# Mutating a nanobody against a Frankia HIT domain protein

The target is a HIT domain-containing protein from an unclassified Frankia.

Target sequence: MRRYAGSVAFTPLNPATRGHTLVVPNRHHEGIWDVDRSTWQGLMGVVHLVAGKLRQELRPDGINIIQSTGEAATQTMFHLHVHLVPRYAGDAMGPIWPTREVHRASP

Starting nanobody, numbered sequentially like the target: QVQLVETGGGLVQPGGSLRLSCTASGFSVSLQVMTWYRQAPGKQRELVAVILPGDDTANYTDSVRGRFTISRDNTKNMVYLQMNSLKPEDTAVYYCNVFGNSSWGQGTQVTVSS

The predicted pose of the binder on its target:
Amino acid sequence: MRRYAGSVAFTPLNPATRGHTLVVPNRHHEGIWDVDRSTWQGLMGVVHLVAGKLRQELRPDGINIIQSTGEAATQTMFHLHVHLVPRYAGDAMGPIWPTREVHRASP
Amino acid sequence: QVQLVETGGGLVQPGGSLRLSCTASGFSVSLQVMTWYRQAPGKQRELVAVILPGDDTANYTDSVRGRFTISRDNTKNMVYLQMNSLKPEDTAVYYCNVFGNSSWGQGTQVTVSS
Repeated sequence: MRRYAGSVAFTPLNPATRGHTLVVPNRHHEGIWDVDRSTWQGLMGVVHLVAGKLRQELRPDGINIIQSTGEAATQTMFHLHVHLVPRYAGDAMGPIWPTREVHRASP
Repeated sequence: QVQLVETGGGLVQPGGSLRLSCTASGFSVSLQVMTWYRQAPGKQRELVAVILPGDDTANYTDSVRGRFTISRDNTKNMVYLQMNSLKPEDTAVYYCNVFGNSSWGQGTQVTVSS
């Protein structure tokens, strides 16, 4: 857990990958529709800084930065938060985009 | 194994007070975002309060701001909800939870009735 100006970064209870980090602003906003630009800019500055630290410390093959607003985007906690999800070749987190391949029945 | 046990509910008159307790096991409340939700009959579960790790910055839904206070005791691994100036619309089952956990405890019933 680490504090930054206006926000806090911490490891979620059930990390999706090694180094999965949440960054939340100190003030309450539900999602992107309710946050003012200045707060959002500060939050994104911290996200960028944390991403750099994750790269240096963990050397992931990539990273996803994910913010979800609303139930349709699978938001389940209605306090604004940003996921930094370090990615590794072969990790358990699958693609974030839909594929055209239909799951085939196994023999 | 993550477990959360809510206690302290009861029947109270409008204007009264209650203190709810949440006993957590399987993780440290000091390192996580902790929450209280409530669910009234026939309604969706709604966020009531949230407390951030570190300096214990707390936030509340508008309907309870100024009346409810979320806090934690890191040495006992507990989270509290102090509810003052209770209103009939606060009647609900109250649940505590931790960010990212999809399982819910039994909750504790709060009934505000004259």

All structures here are computer models, and every effect on binding is predicted from them, not measured.

## Round 1: N59->S

Does N59->S in CDR2 make this a better binder?

Prediction: Yes, far better. Asparagine hydrogen-bonds to the backbone of target N26 and H28. Serine keeps only the H28 bond but still lies against target R27 and H28, while binder V50 gains contact with target H79. The shorter side chain may let the surfaces settle closer. This variant becomes the reference.

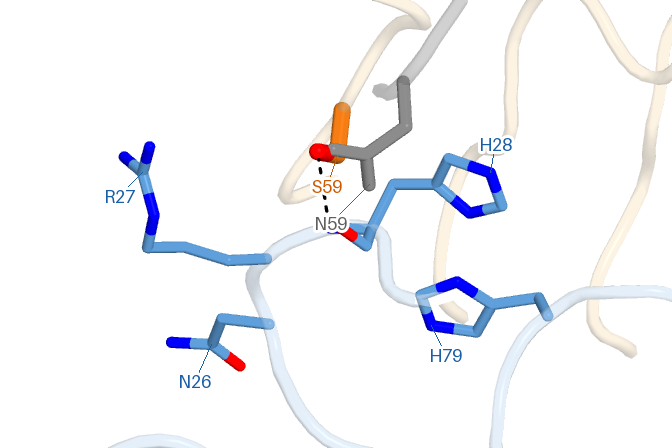
N59->S beside target N26, R27, H28 and H79, with the old side chain gray, the new orange and the target blue. Dashes in these pictures mark polar contacts in a single prediction; a bond that most other predictions lack is treated as absent in the text.

## Round 2: P53->F

Is the P53->F variant going to bind worse?

Prediction: Yes, much worse. Phenylalanine touches the same target M1, V8 and F10, but binder Q32 loses its hydrogen bond to target T11, and binder F27 leaves target L13. Compact, rigid proline probably seats CDR2 better.

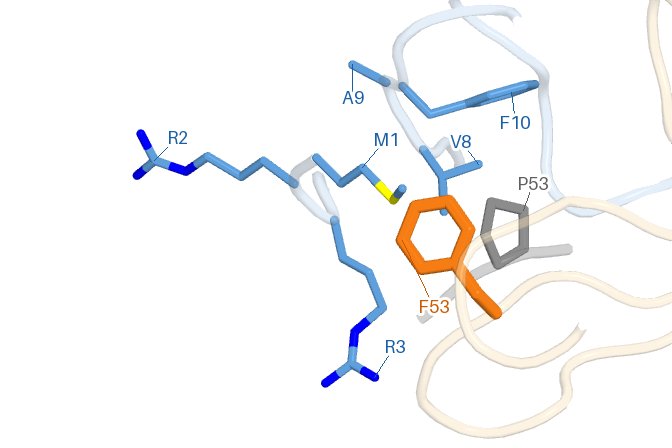
P53->F with target M1, R3, V8 and F10.

## Round 3: F27->L and V98->G

Do F27->L and V98->G improve binding?

Prediction: No, they make it far worse. In CDR1, F27 rests on target L13, which leucine only grazes. In CDR3, glycine gives up valine's faint contact with that same residue. Uncovering this hydrophobic side chain may be costly, though neither mutation is tested alone.

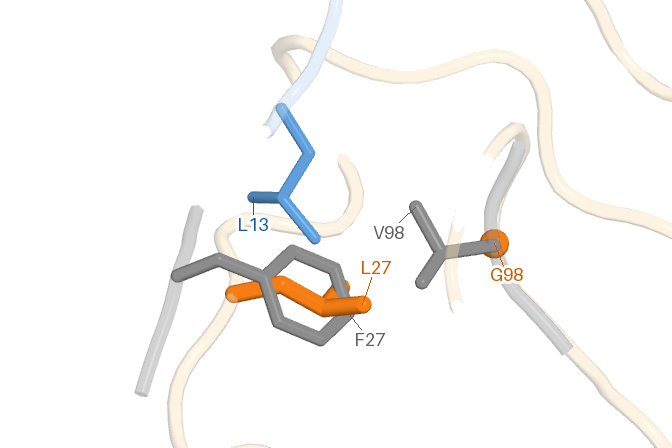
F27->L and V98->G around target L13.

## Round 4: L52->W and D55->A

Which binds more strongly, the reference or the variant with L52->W and D55->A?

Prediction: The reference. In CDR2, leucine covers target V8, V24 and N26. Tryptophan keeps V24 but reaches toward target F10, M77, H79 and H81, and the pose shifts. Alanine also removes the salt bridge to target R3. The new contacts apparently fail to compensate.

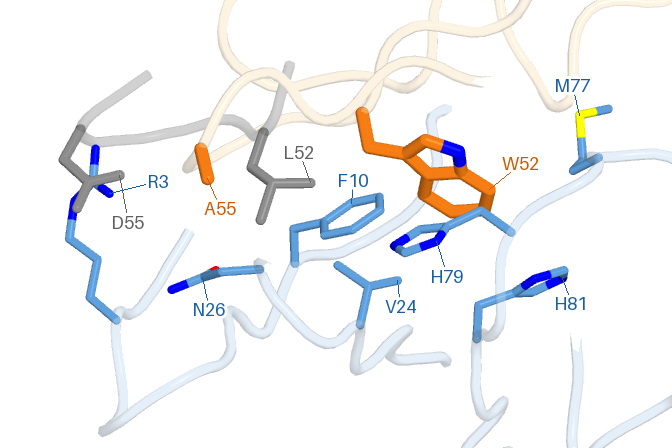
L52->W and D55->A with target R3, F10, V24, N26, M77, H79 and H81.

## Round 5: D55->E and T57->M

Do D55->E and T57->M make a better binder?

Prediction: No, a worse one. Aspartate forms a salt bridge with target R3, and threonine hydrogen-bonds to it. Both replacements merely touch R3, although glutamate keeps the charge. Short polar side chains seem to suit this arginine.

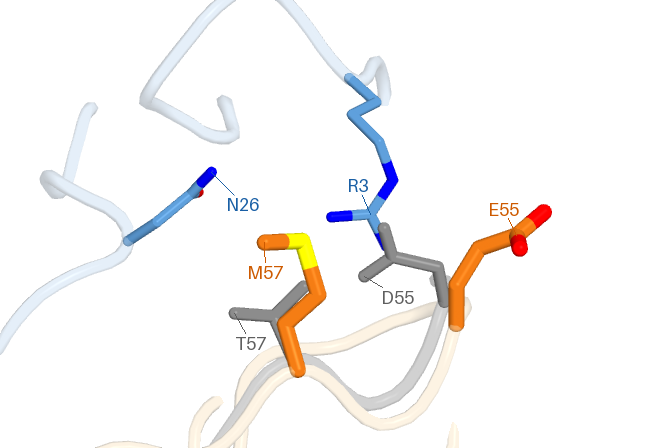
D55->E and T57->M near target R3 and N26.

## Round 6: V33->A and N97->L

Will V33->A with N97->L weaken binding?

Prediction: No, it strengthens it. Alanine in CDR1 still touches target F10. Leucine in CDR3 meets target M77, where asparagine had no steady contact. Binder T35 and Y37 also settle on M77, and binder S59 bonds to the backbone of target N26. Nonpolar packing around the methionine may help, but the credit is shared. Both mutations join the reference.

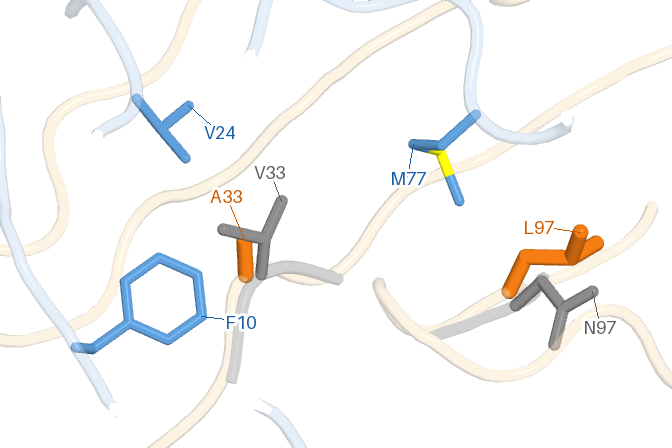
V33->A and N97->L with target F10, V24 and M77.

## Round 7: Q32->W

Does Q32->W improve binding?

Prediction: No, it makes binding much worse. This CDR1 glutamine hydrogen-bonds to the backbone of target T11 and touches target L13. Tryptophan lies against target P12 and L13 without that bond, and binder F27 loses L13. The polar link probably anchors the loop.

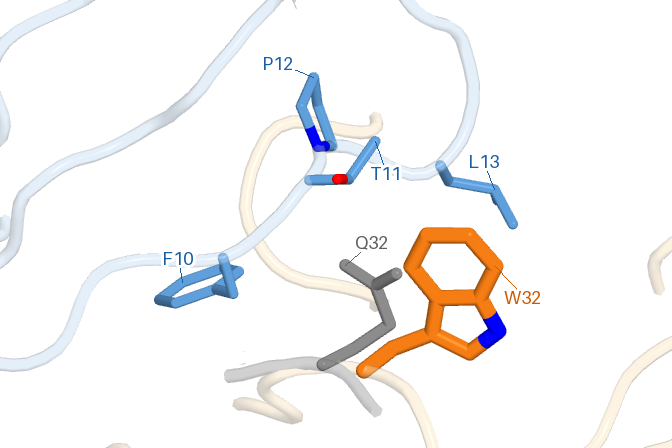
Q32->W beside target F10, T11, P12 and L13.

## Round 8: Q32->M and F99->Y

How does Q32->M with F99->Y rank against the reference?

Prediction: The reference binds far more strongly. Methionine, though close to glutamine in size, also loses the bond to target T11. In CDR3, phenylalanine fills a patch of target L22, V24, M77, H79 and H81, whereas tyrosine misses V24 and H79. Either loss could matter.

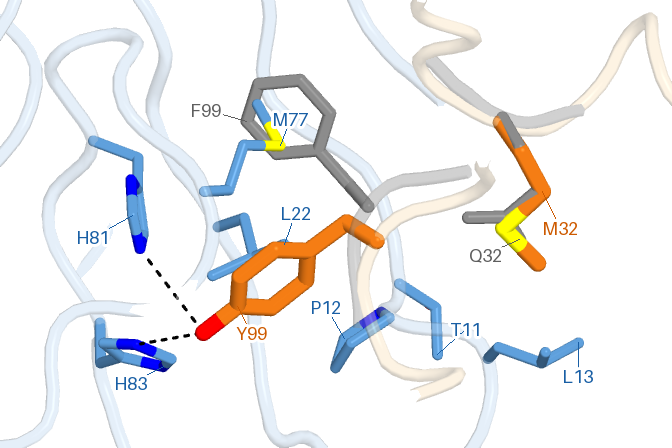
Q32->M and F99->Y with target T11, P12, L13, L22, M77 and H81.

## Round 9: V50->M

Does V50->M make this nanobody a better binder?

Prediction: No, a far worse one. Both side chains touch target H79, but with methionine, binder T57 and S59 lose their hydrogen bonds to target R3 and N26. The extra length may push CDR2 out of place.

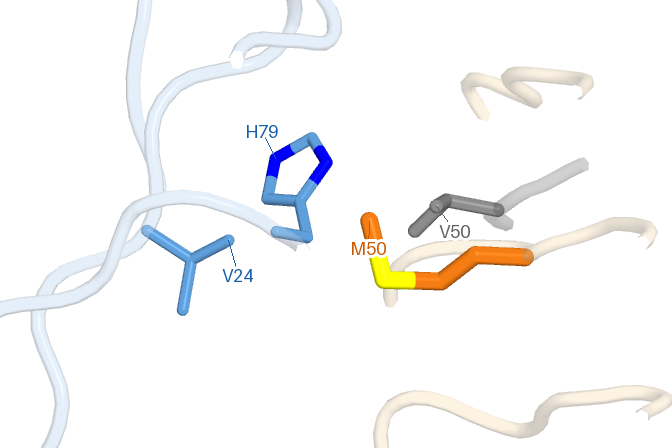
V50->M near target V24 and H79.

## Round 10: F99->Y and G100->L

Is the variant with F99->Y and G100->L going to bind worse?

Prediction: Yes, worse. Here tyrosine keeps phenylalanine's contacts and adds hydrogen bonds to target H79 and H81. Leucine reaches target L22 and H81, where glycine only brushed target N14. Binder L97 loses target M77, but the contacts do not clearly explain the decline.

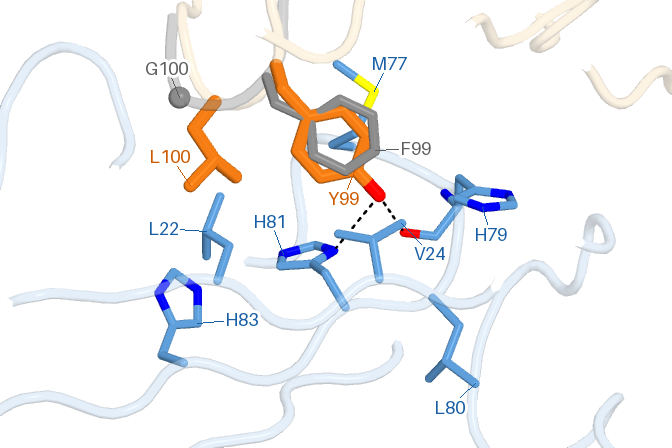
F99->Y and G100->L with target L22, V24, M77, H79 and H81.

## Round 11: S28->T and T57->G

Do S28->T and T57->G improve binding?

Prediction: No, they weaken it. Binder position 28 has no steady target contact either way. Glycine at 57 loses the hydrogen bond to target R3 and most contact with target N26, making it the likelier cause.

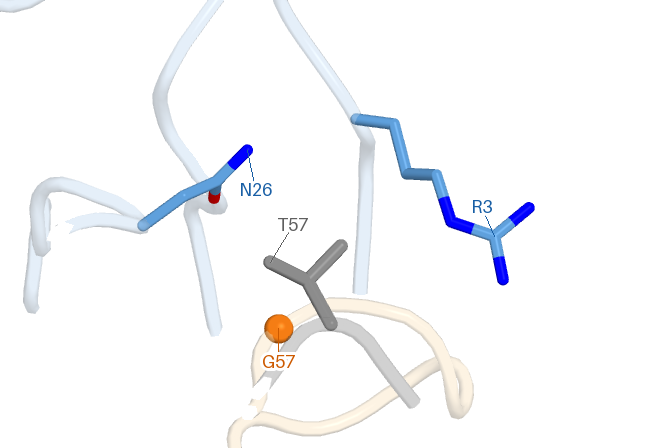
T57->G beside target R3 and N26.

## Round 12: Q32->L and V98->L

Which binds more strongly, Q32->L with V98->L or the reference?

Prediction: The reference does. Position 98 touches target L13 either way. Leucine at 32 meets target F10 and L13 but cannot hydrogen-bond to target T11, and binder F27 slips off L13. Again, nonpolar contact seems a poor substitute for glutamine's bond.

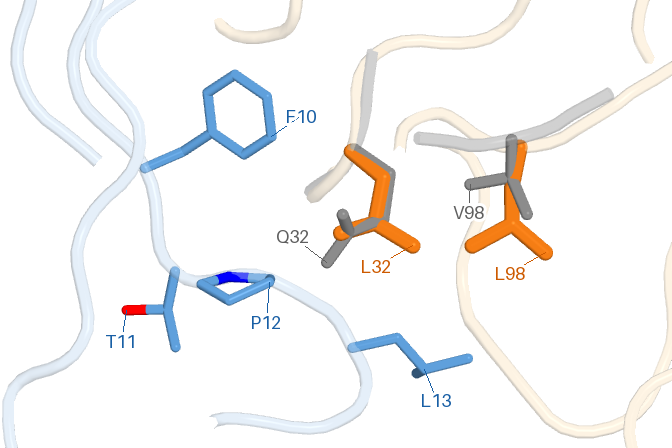
Q32->L and V98->L with target F10, T11, P12 and L13.

## Round 13: V29->I and G100->A

Do V29->I and G100->A make a better binder?

Prediction: Yes, they do. Binder position 29 makes no steady target contact before or after. Alanine lightly touches target L22, M77 and H81, and framework L47 gains target H79, while binder L97 loses M77. These modest changes leave the gain largely unexplained. Both mutations enter the reference.

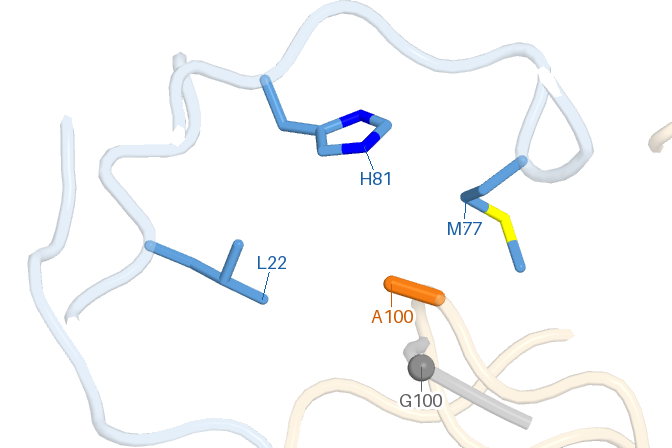
G100->A near target L22, M77 and H81.

## Round 14: L52->T and F99->L

Will L52->T with F99->L bind worse?

Prediction: Yes, far worse. Threonine keeps target V8 but loses V24, and leucine at 99 no longer reaches target L22 or H81. Both smaller side chains probably leave this largely hydrophobic surface underfilled.

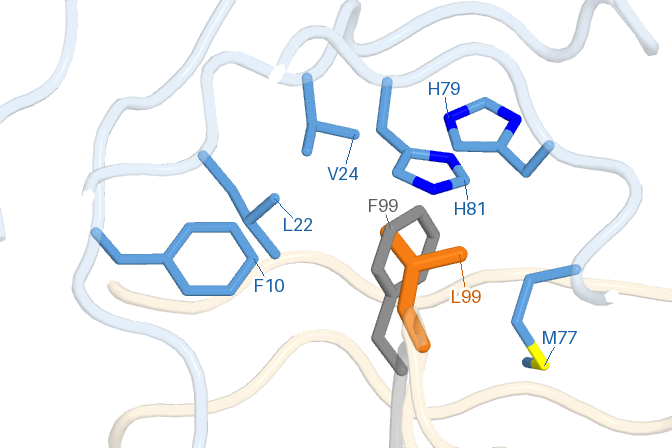
F99->L with target F10, L22, V24, M77, H79 and H81.

## Round 15: V50->S and D55->K

Do V50->S and D55->K improve binding?

Prediction: No, they make it worse. Serine trades valine's packing on target H79 for a hydrogen bond. Lysine replaces the salt bridge with a positive charge beside target R3, and binder T57 loses its bond there too. Repulsion is a plausible contributor.

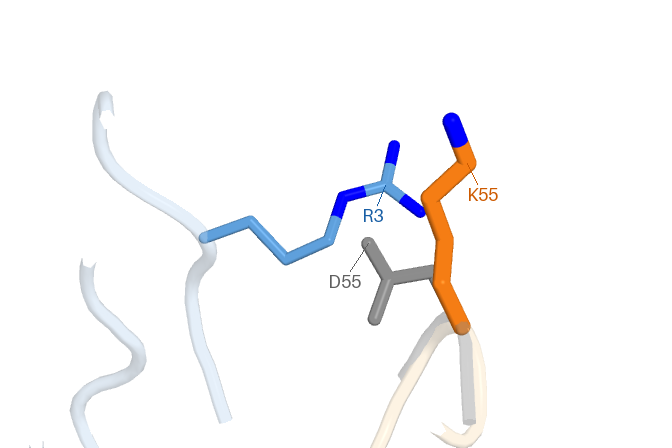
D55->K next to target R3.

## Round 16: P53->L and S59->N

How does P53->L with S59->N rank against the reference?

Prediction: The reference is much stronger. Leucine keeps proline's contacts and adds a backbone hydrogen bond to target R3, while asparagine adds a bond to the backbone of target H28. Yet binder L47, L52 and T57 each lose a contact. As in rounds 1 and 2, larger residues here seem to disturb the fit.

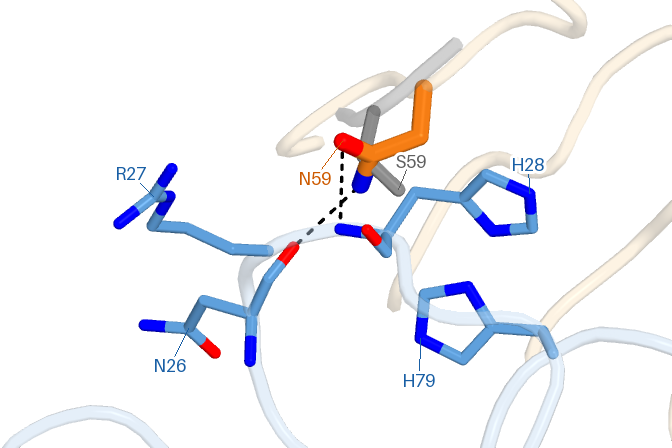
S59->N with target N26, R27, H28 and H79.

## What the target wants

The best design comes from round 13 and carries V29->I, V33->A, N59->S, N97->L and G100->A. It is predicted to bind far better than the starting nanobody, with a confidently modelled interface.

Final sequence: QVQLVETGGGLVQPGGSLRLSCTASGFSISLQAMTWYRQAPGKQRELVAVILPGDDTASYTDSVRGRFTISRDNTKNMVYLQMNSLKPEDTAVYYCLVFANSSWGQGTQVTVSS

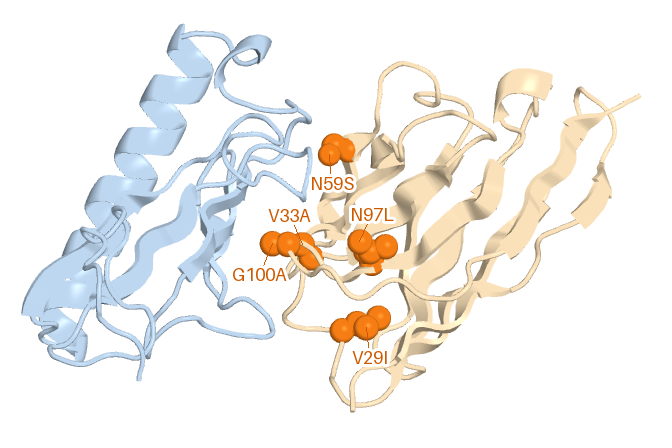
The final complex, with the target pale blue, the binder pale orange and the side chains that differ from the start as orange spheres.

The predictions favor a nonpolar center: binder F99 on the target's L22, V24, M77, H79 and H81 patch, L52 on target V8 and V24, compact P53 against target M1, V8 and F10, and V50 on target H79. Binder F27 and V98 cover target L13, while framework Y37 bonds to the backbone of target T76 and F78.

Around that center, they favor well-fitted polar side chains: binder Q32 for the backbone of target T11, D55 and T57 for target R3, and small S59 beside target N26 to H28. Alanine at binder positions 33 and 100, isoleucine at 29 and leucine at 97 are supported only as parts of pairs.

The models argue most directly against extra bulk at binder positions 50, 53 and 59, and against losing glutamine at 32. Paired mutations also caution against replacing F27, L52 or F99, or placing a positive charge near target R3. Added contacts alone do not signal stronger predicted binding, especially when neighboring residues lose theirs.